The site on this winged helix-turn-helix transcriptional regulator offers a binder an awkward chemical mix. Along one helix, small alanines and a valine lie between glutamines and side chains of both charges. An antibody has to cover the low, nonpolar patches while finding partners for the polar groups that it takes out of water. All structures and outcomes described here are computed predictions, and none has been tested by experiment.

The target sequence is: MADLDRSRNLWPQIADDLRRRLRSGEWAPGERFPGTVALAAEYGTAQATTQKAVVALRAEGWLRLEVGQGNYVTDTPPDGA

The starting antibody Fv is: VH: DVQLQESGPSLVKPSQTLSLTCSVTGDSVSSNNWSWIRKFPGNRLEYMGYVDSDGDTDYNPSLKSRISITRDTSKNQYYLDLNSVTTEDTATYYCANFELEYWGQGTLVTVSA VL: DIVLTQSPATLSVTPGNSVSLSCRASQSVYRGLHWYQQKSHESPRLLIKYADQLESGIPSRFRGRGRGTRFRLSINSVETEDFGMYFCQQLYGDPWTFGGGTKLEIK

This is the structural model for those sequences.
Amino acid sequence: MADLDRSRNLWPQIADDLRRRLRSGEWAPGERFPGTVALAAEYGTAQATTQKAVVALRAEGWLRLEVGQGNYVTDTPPDGA
Amino acid sequence: DVQLQESGPSLVKPSQTLSLTCSVTGDSVSSNNWSWIRKFPGNRLEYMGYVDSDGDTDYNPSLKSRISITRDTSKNQYYLDLNSVTTEDTATYYCANFELEYWGQGTLVTVSA
Amino acid sequence: DIVLTQSPATLSVTPGNSVSLSCRASQSVYRGLHWYQQKSHESPRLLIKYADQLESGIPSRFRGRGRGTRFRLSINSVETEDFGMYFCQQLYGDPWTFGGGTKLEIK
């Protein structure tokens, strides 16, 4: 678990930690990504804070949203992530 | 079907607090994250902030000392309070879900002496 | 703040012709860009999510593309119901910001 600096905005730090975990292969391409409730519990933070991080990861191309099912790790990770 | 409806005064005097209500039907306020947005005369849109399913908030830094977003889950409503308004706060105010996929109808608030 | 610049400010078109609207970001937002339509006296309507994903219920004549700093919304064979304002919005940087809009009007 990454050490969060709670005196600063949390969601960019959470996004950075999730990028590190994605780059390390913690979830395989095509694997279901944890939901925002589960991630919020993991990081000890508000659900919307984790949702902002997840939105940024989707924008970058790490995750794709499957309608009605949640986020999945993409088959091709973004370059320079 | 989720529907959002803004309500509140259409006229507010400078230095007062602008207070608006968003009434939510078709979903529970406690099960989602909810946003406020405003549109100024001249078509400029500004994201104001959100309240999440746990009641926590985050605000646009441009508003941070003046804005408060709260909710009442028993009434299935969430609220916007904007303190110390000036004529520059005249805008149409919208509530929406977190990622702005569906919006209320909007309510025009004029700040005038 | 990430600035989104939309061009042109106004686009006049005869129904049946195709158009393309531009949105340029001051820094990369990757694919974190939405497109909205807003007609007079209505609230914004989401058209396109994450650069190119068509929202459910939106006609297929709307198409988004782009990534990074340059994005386009295309409308193939414009219909009379398409006239109005179009806004882009980025959801990558904090705070989320909107473009200044393009007015699509009848020629």

Residues are numbered sequentially along each chain, not by an antibody numbering scheme. At the start, the heavy chain covers one end of the target's helix. Heavy-chain D52 hydrogen-bonds to the backbone of target Q47 and A48, while heavy-chain N33, F98 and E99 gather around target Q51. The light chain covers the stretch from target V55 to E60, and light-chain D94 forms a salt bridge with target K52. This design is the first reference. Each mutant is made from the current reference and compared with it.

Heavy-chain F98G together with light-chain V29Y is predicted to impair binding. In the reference, F98 in CDR-H3 packs against target Q51, and V29 in CDR-L1 only grazes target A59. The mutant cannot be placed reliably on the target, so its new contacts are unknown. Glycine removes a ring and loosens a loop, while tyrosine adds bulk in place of a compact side chain, and either could be responsible.

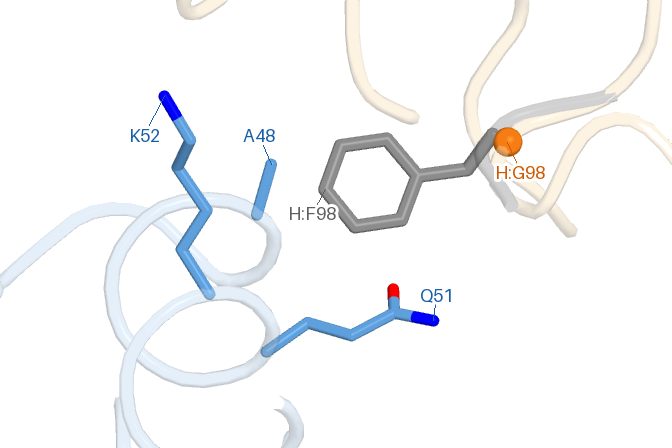
Heavy-chain F98G, laid onto the earlier design's pose, near target A48, Q51 and K52, with the old side chain gray, the new one orange and target residues blue. Only one of the repeated predictions is pictured each time, with dashes for its possible hydrogen bonds; the text follows the consensus of the predictions, so the two can differ.

With heavy-chain N33H, predicted affinity is about the same. N33 in CDR-H1 rests against target A48 and hydrogen-bonds to target Q51. Histidine keeps the hydrogen bond but gives up the packing. Its ring nitrogens can apparently stand in for the amide as a partner for glutamine, without offering anything more. The reference stays as it is.

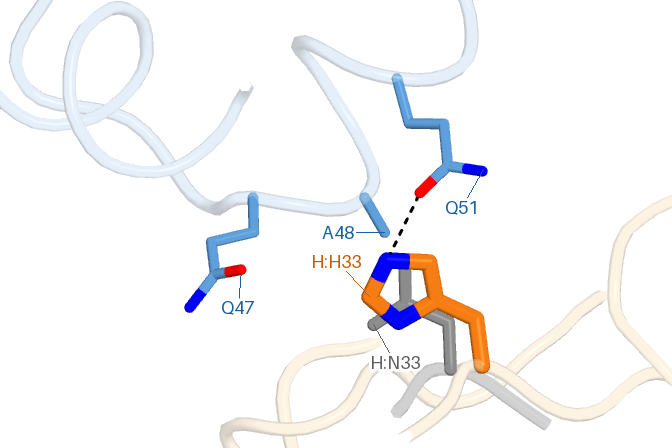
Heavy-chain N33H with target Q47, A48 and Q51.

Combining heavy-chain N33Q and D56L is expected to reduce affinity. The first change lengthens the amide that bonds to target Q51. The second puts a branched hydrocarbon in CDR-H2, where aspartate lies against target A46. No dependable binding mode emerges, and the cost cannot be assigned to either change, so both are dropped.

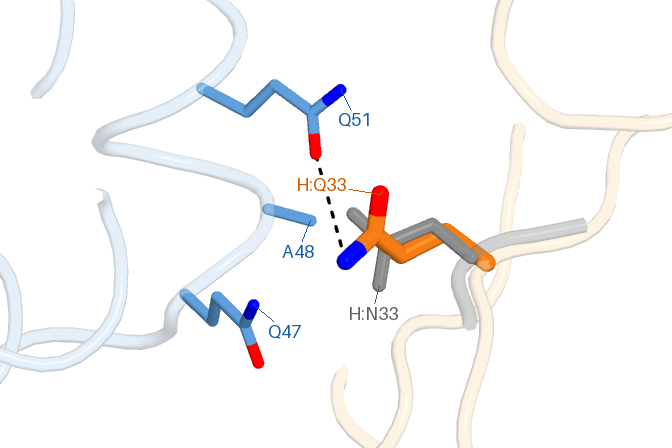
Heavy-chain N33Q with target Q47, A48 and Q51.

Predicted affinity is lower for light-chain Y30R. The tyrosine in CDR-L1 lies against target E60, and an arginine could in principle pair with that acid. Instead, the position of the antibody becomes uncertain, leaving no contacts to explain the result. A nearby opposite charge does not guarantee a salt bridge, which also needs suitable reach and orientation.

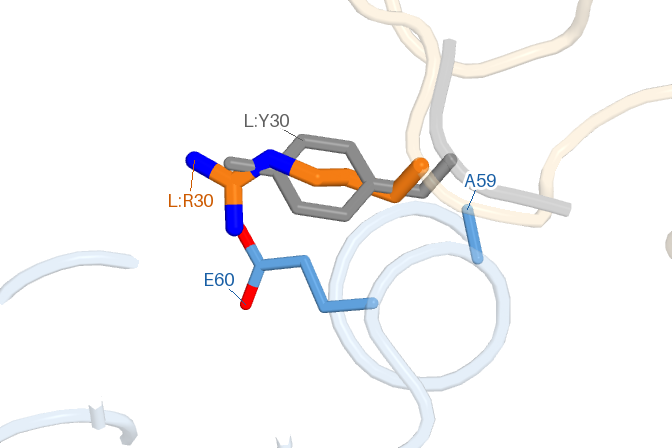
Light-chain Y30R with target A59 and E60.

Light-chain Y30G leaves expected affinity essentially unchanged. The packing on target E60 disappears, glycine just brushes target A59, and the antibody shifts. Heavy-chain N33 trades its hydrogen bond to target Q51 for one to the backbone of target A48, and packs on target K52. Heavy-chain Y50 leaves A48 and bonds to target W11, while heavy-chain D52 loses its bond to the A48 backbone. The ring at position 30 thus seems dispensable, which suggests that the arginine mutant suffers from what it adds. The reference keeps tyrosine.

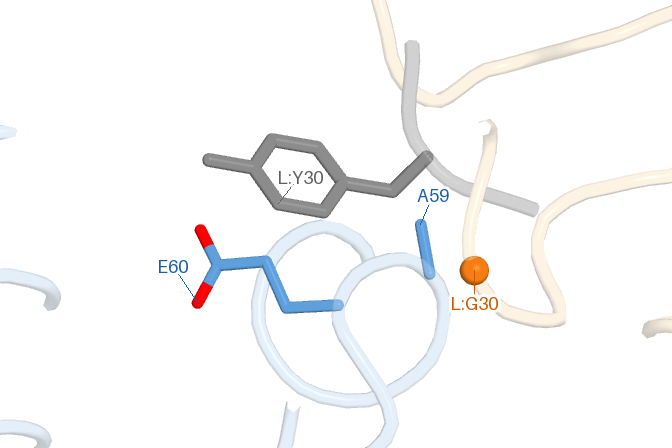
Light-chain Y30G with target A59 and E60.

On its own, heavy-chain F98Q is predicted to impair binding. The phenylalanine offers a broad, flat face to target Q51, whereas the glutamine mutant has no well-defined placement. Although two glutamines can hydrogen-bond, a flexible amide is probably a poor substitute for the ring's packing. That reading also fits the earlier mutant with glycine here.

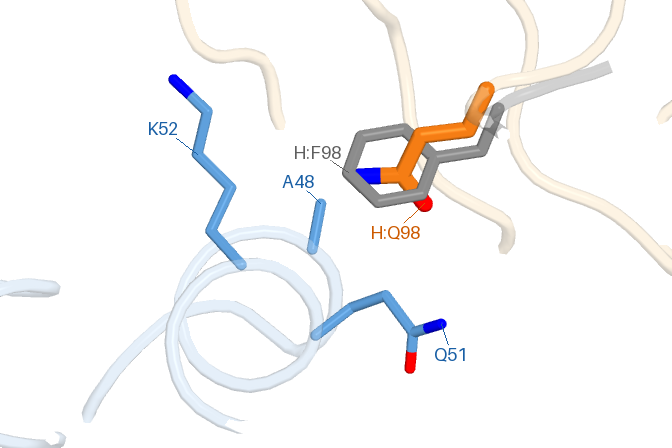
Heavy-chain F98Q with target A48, Q51 and K52.

The pairing of heavy-chain D56S with light-chain L91M is predicted to improve binding. Both direct contacts become lighter: serine only skims target A46, and methionine in CDR-L3 only skims target V55, where the old side chains pack more fully. Elsewhere, light-chain D94 gains a hydrogen bond to target W11. A smaller, neutral residue and a more flexible nonpolar one may let the loops settle better, but their contributions cannot be separated. This mutant becomes the reference, carrying both changes forward.

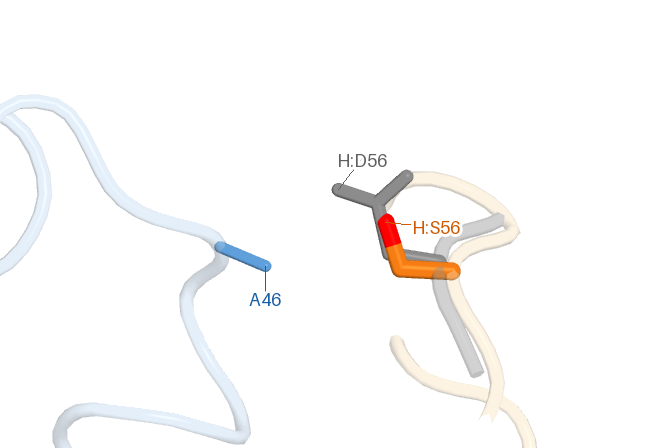
Heavy-chain D56S with target A46.

Predicted affinity is far lower when heavy-chain E99G is combined with light-chain W96H. In the reference, E99 in CDR-H3 hydrogen-bonds to target Q51, packs on target V55 and forms a salt bridge with target R58. W96 in CDR-L3 makes only a glancing contact with target K52. Glycine can supply none of the glutamate's side-chain interactions, and histidine is smaller and more polar than tryptophan. The mutant yields no trustworthy complex, and either loss could matter.

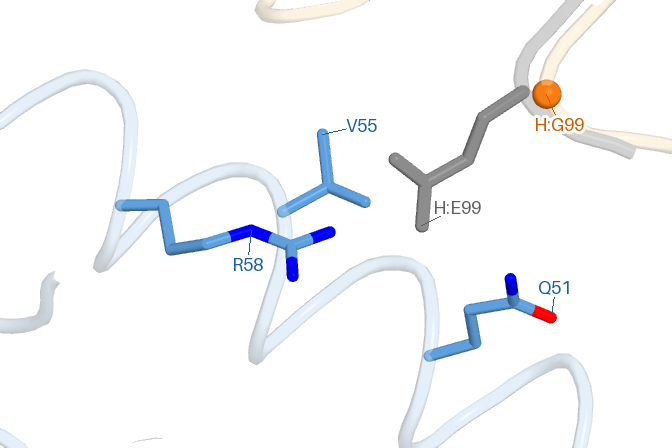
Heavy-chain E99G with target Q51, V55 and R58.

Heavy-chain N33E with light-chain W96H is expected to reduce affinity sharply. An acid replaces the amide that contacts target A48 and Q51, and the large ring near target K52 shrinks. Again the antibody cannot be positioned with any certainty. W96H is common to this mutant and the previous one, which casts suspicion on it without isolating it.

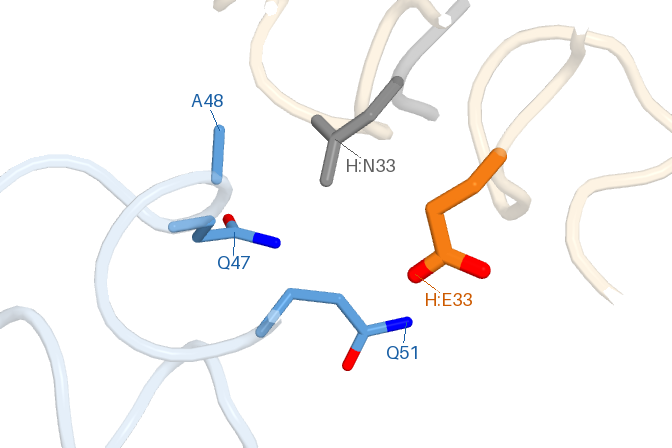
Heavy-chain N33E, in the mutant that also carries light-chain W96H, with target Q47, A48 and Q51.

For heavy-chain N33E alone, predicted affinity is much higher. Glutamate keeps the hydrogen bond to target Q51 and drops the packing on target A48. Around it, heavy-chain Y50 gains a bond to the A48 backbone and packs on Q51. Heavy-chain D52 exchanges its bond to the backbone of target Q47 for packing on that residue, and heavy-chain E99 lets go of Q51 and target V55. A carboxylate may be a stronger acceptor for the glutamine's amide than the neutral side chains tried here, with the rearrangement also helping.

This mutant becomes the reference. It differs from the previous mutant only in keeping light-chain W96, so W96H is very costly in this background. Given how little the tryptophan touches the target in the earlier reference, its role may be to support the neighboring loops.

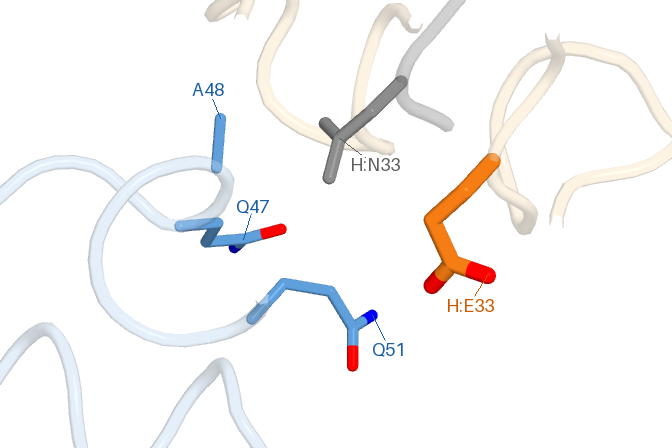
Heavy-chain N33E with target Q47, A48 and Q51.

Heavy-chain Y50H is predicted to impair binding severely. Like tyrosine, histidine at this CDR-H2 position packs on target A48 and bonds to its backbone, but its other packing contact moves from target Q51 to K52. Heavy-chain D54 loses a bond to the backbone of target Q47, and light-chain D94 no longer packs on K52. New contacts do not compensate: heavy-chain D58 meets A48, and light-chain Y92 and D94 bond to target R19 and N9, respectively. The longer tyrosine probably fills the space between A48 and Q51 better.

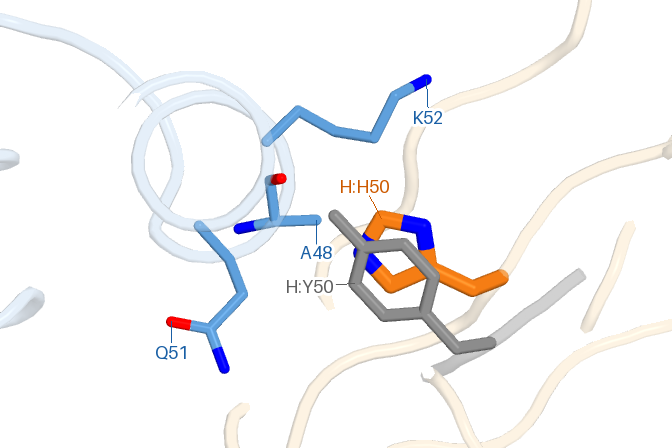
Heavy-chain Y50H with target A48, Q51 and K52.

A large drop in predicted affinity follows light-chain Y92H. Both rings at this CDR-L3 position pack on target A56, A59 and E60 and hydrogen-bond to E60, so the local contacts do not explain it. Farther away, heavy-chain E33 loses its bond to target Q51, and heavy-chain Y50 gains packing on target K52 as light-chain D94 loses it. The smaller, more polar histidine may cover the two alanines less well and unsettle the rest of the interface.

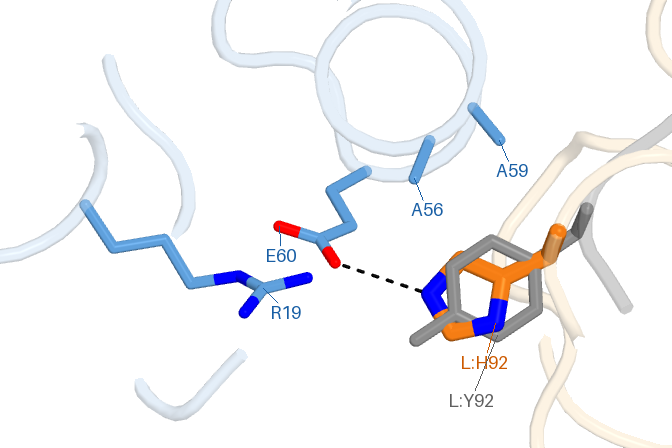
Light-chain Y92H with target R19, A56, A59 and E60.

Shortening heavy-chain E99 to aspartate, E99D, is expected to enhance affinity. In the current reference, the glutamate makes only marginal contact with target R58 and L65, and aspartate retains just a light touch on L65. No new interaction accounts for the gain. Possibly a shorter, less flexible acid is easier to accommodate once heavy-chain E33 has taken over at target Q51. The change is carried forward in the new reference.

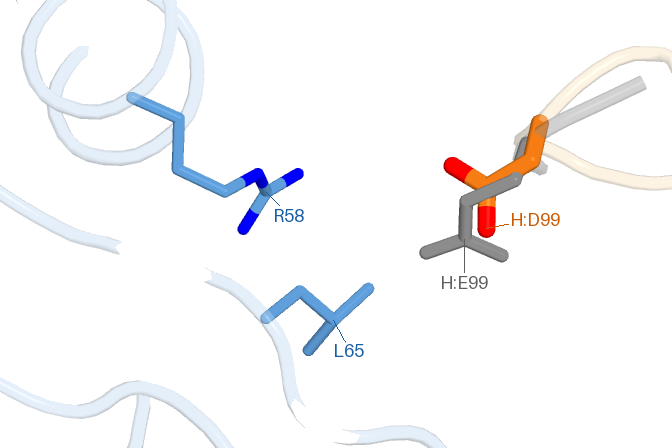
Heavy-chain E99D with target R58 and L65.

Light-chain D94N is expected to reduce affinity greatly. The aspartate in CDR-L3 packs on target W11 and K52 and forms a salt bridge with the lysine. Asparagine loses K52 and merely grazes target N9 and W11. Heavy-chain Y50 also comes off target Q51, and the backbone of heavy-chain D54 loses its bond to target Q47. Because aspartate and asparagine are nearly the same size, the missing charge is the likely cause.

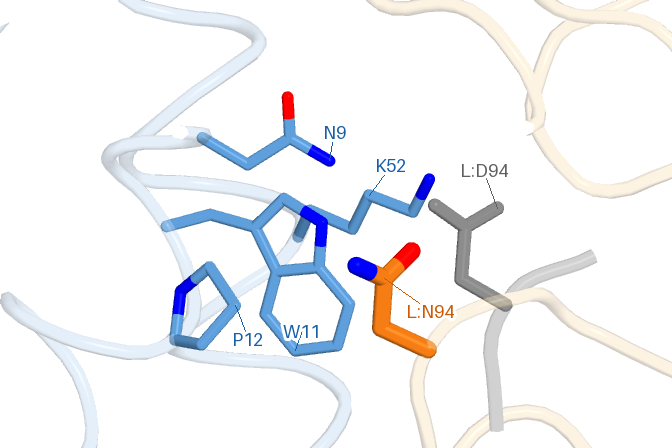
Light-chain D94N with target N9, W11, P12 and K52.

Heavy-chain S53N plus light-chain Y92F is predicted to make little difference to binding. The serine in CDR-H2 hydrogen-bonds to target Q47, which asparagine hardly reaches, and the backbone bond from heavy-chain D54 to Q47 also goes. Phenylalanine preserves the packing on target A56, A59 and E60 but lacks the hydroxyl that bonds to E60. Taken with the histidine mutant, this suggests that a nonpolar six-membered ring matters more at position 92 than the hydrogen bond, although the two changes could offset each other. Neither is kept.

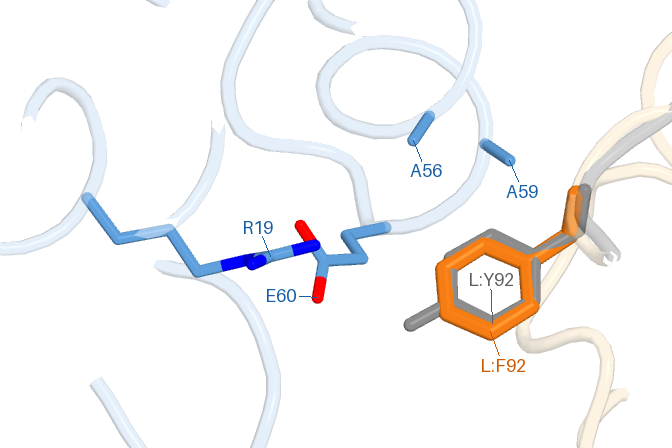
Light-chain Y92F with target R19, A56, A59 and E60.

With heavy-chain D58Y, predicted affinity is much lower. This CDR-H2 aspartate packs on target K52 and forms a salt bridge with it, while tyrosine scarcely contacts the lysine. Heavy-chain E33 and Y50 lose their contacts with target Q51, and heavy-chain D54 loses its backbone bond to target Q47. New bonds from heavy-chain D52 to the target A48 backbone and from light-chain D94 to target N9 do not offset this. The lysine seems to favor an acid from each chain, though the added bulk may also contribute.

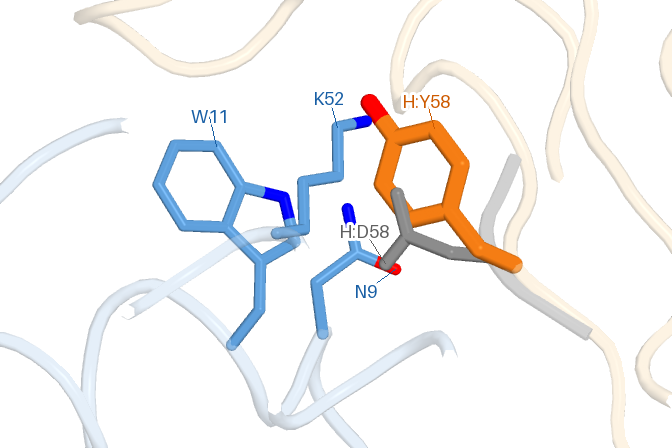
Heavy-chain D58Y, with the old binder laid onto the new pose, near target N9, W11 and K52.

The best design overall carries heavy-chain N33E, D56S and E99D and light-chain L91M. Its predicted affinity is far higher than that of the starting antibody, and its interface is modelled with confidence.

Its sequence is: VH: DVQLQESGPSLVKPSQTLSLTCSVTGDSVSSNEWSWIRKFPGNRLEYMGYVDSDGSTDYNPSLKSRISITRDTSKNQYYLDLNSVTTEDTATYYCANFDLEYWGQGTLVTVSA VL: DIVLTQSPATLSVTPGNSVSLSCRASQSVYRGLHWYQQKSHESPRLLIKYADQLESGIPSRFRGRGRGTRFRLSINSVETEDFGMYFCQQMYGDPWTFGGGTKLEIK

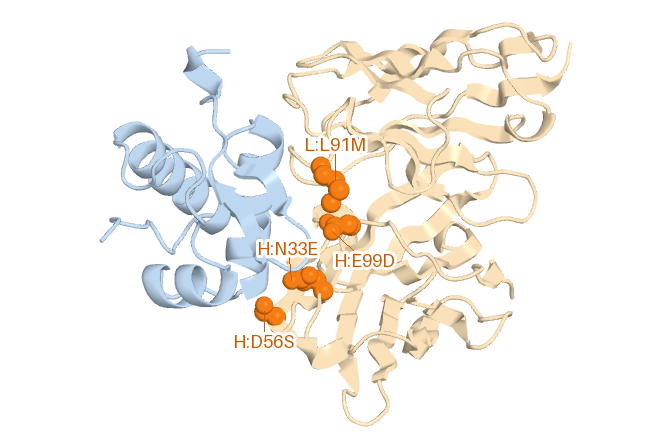
The whole final complex, with the target pale blue, the antibody pale orange and the side chains that differ from the start as orange spheres.

The predictions favor a binder built around target Q51 and K52. Q51 is best served by a glutamate at heavy-chain 33, with heavy-chain Y50 and F98 packed against it. K52 is best served by aspartates at heavy-chain 58 and light-chain 94, with light-chain W96 alongside. At one end of the helix, small polar residues in CDR-H2, including heavy-chain S53, D54 and S56, hydrogen-bond to target Q47 or the backbone of Q47 and A48. Farther along, light-chain M91 covers target V55, light-chain Y50 meets target R58, and a tyrosine or probably a phenylalanine at light-chain 92 covers target A56 and A59. With heavy-chain E33 in place, the shorter acid is preferred at heavy-chain 99.

The predictions argue against removing either acid at target K52, against histidine at heavy-chain 50 or light-chain 92 or 96, and against giving up the ring at heavy-chain 98. Light-chain 30 tolerates glycine but not arginine. Throughout, they favor side chains that preserve the arrangement around target Q51 and K52, since a change can keep its own contacts and still disturb those of its neighbors.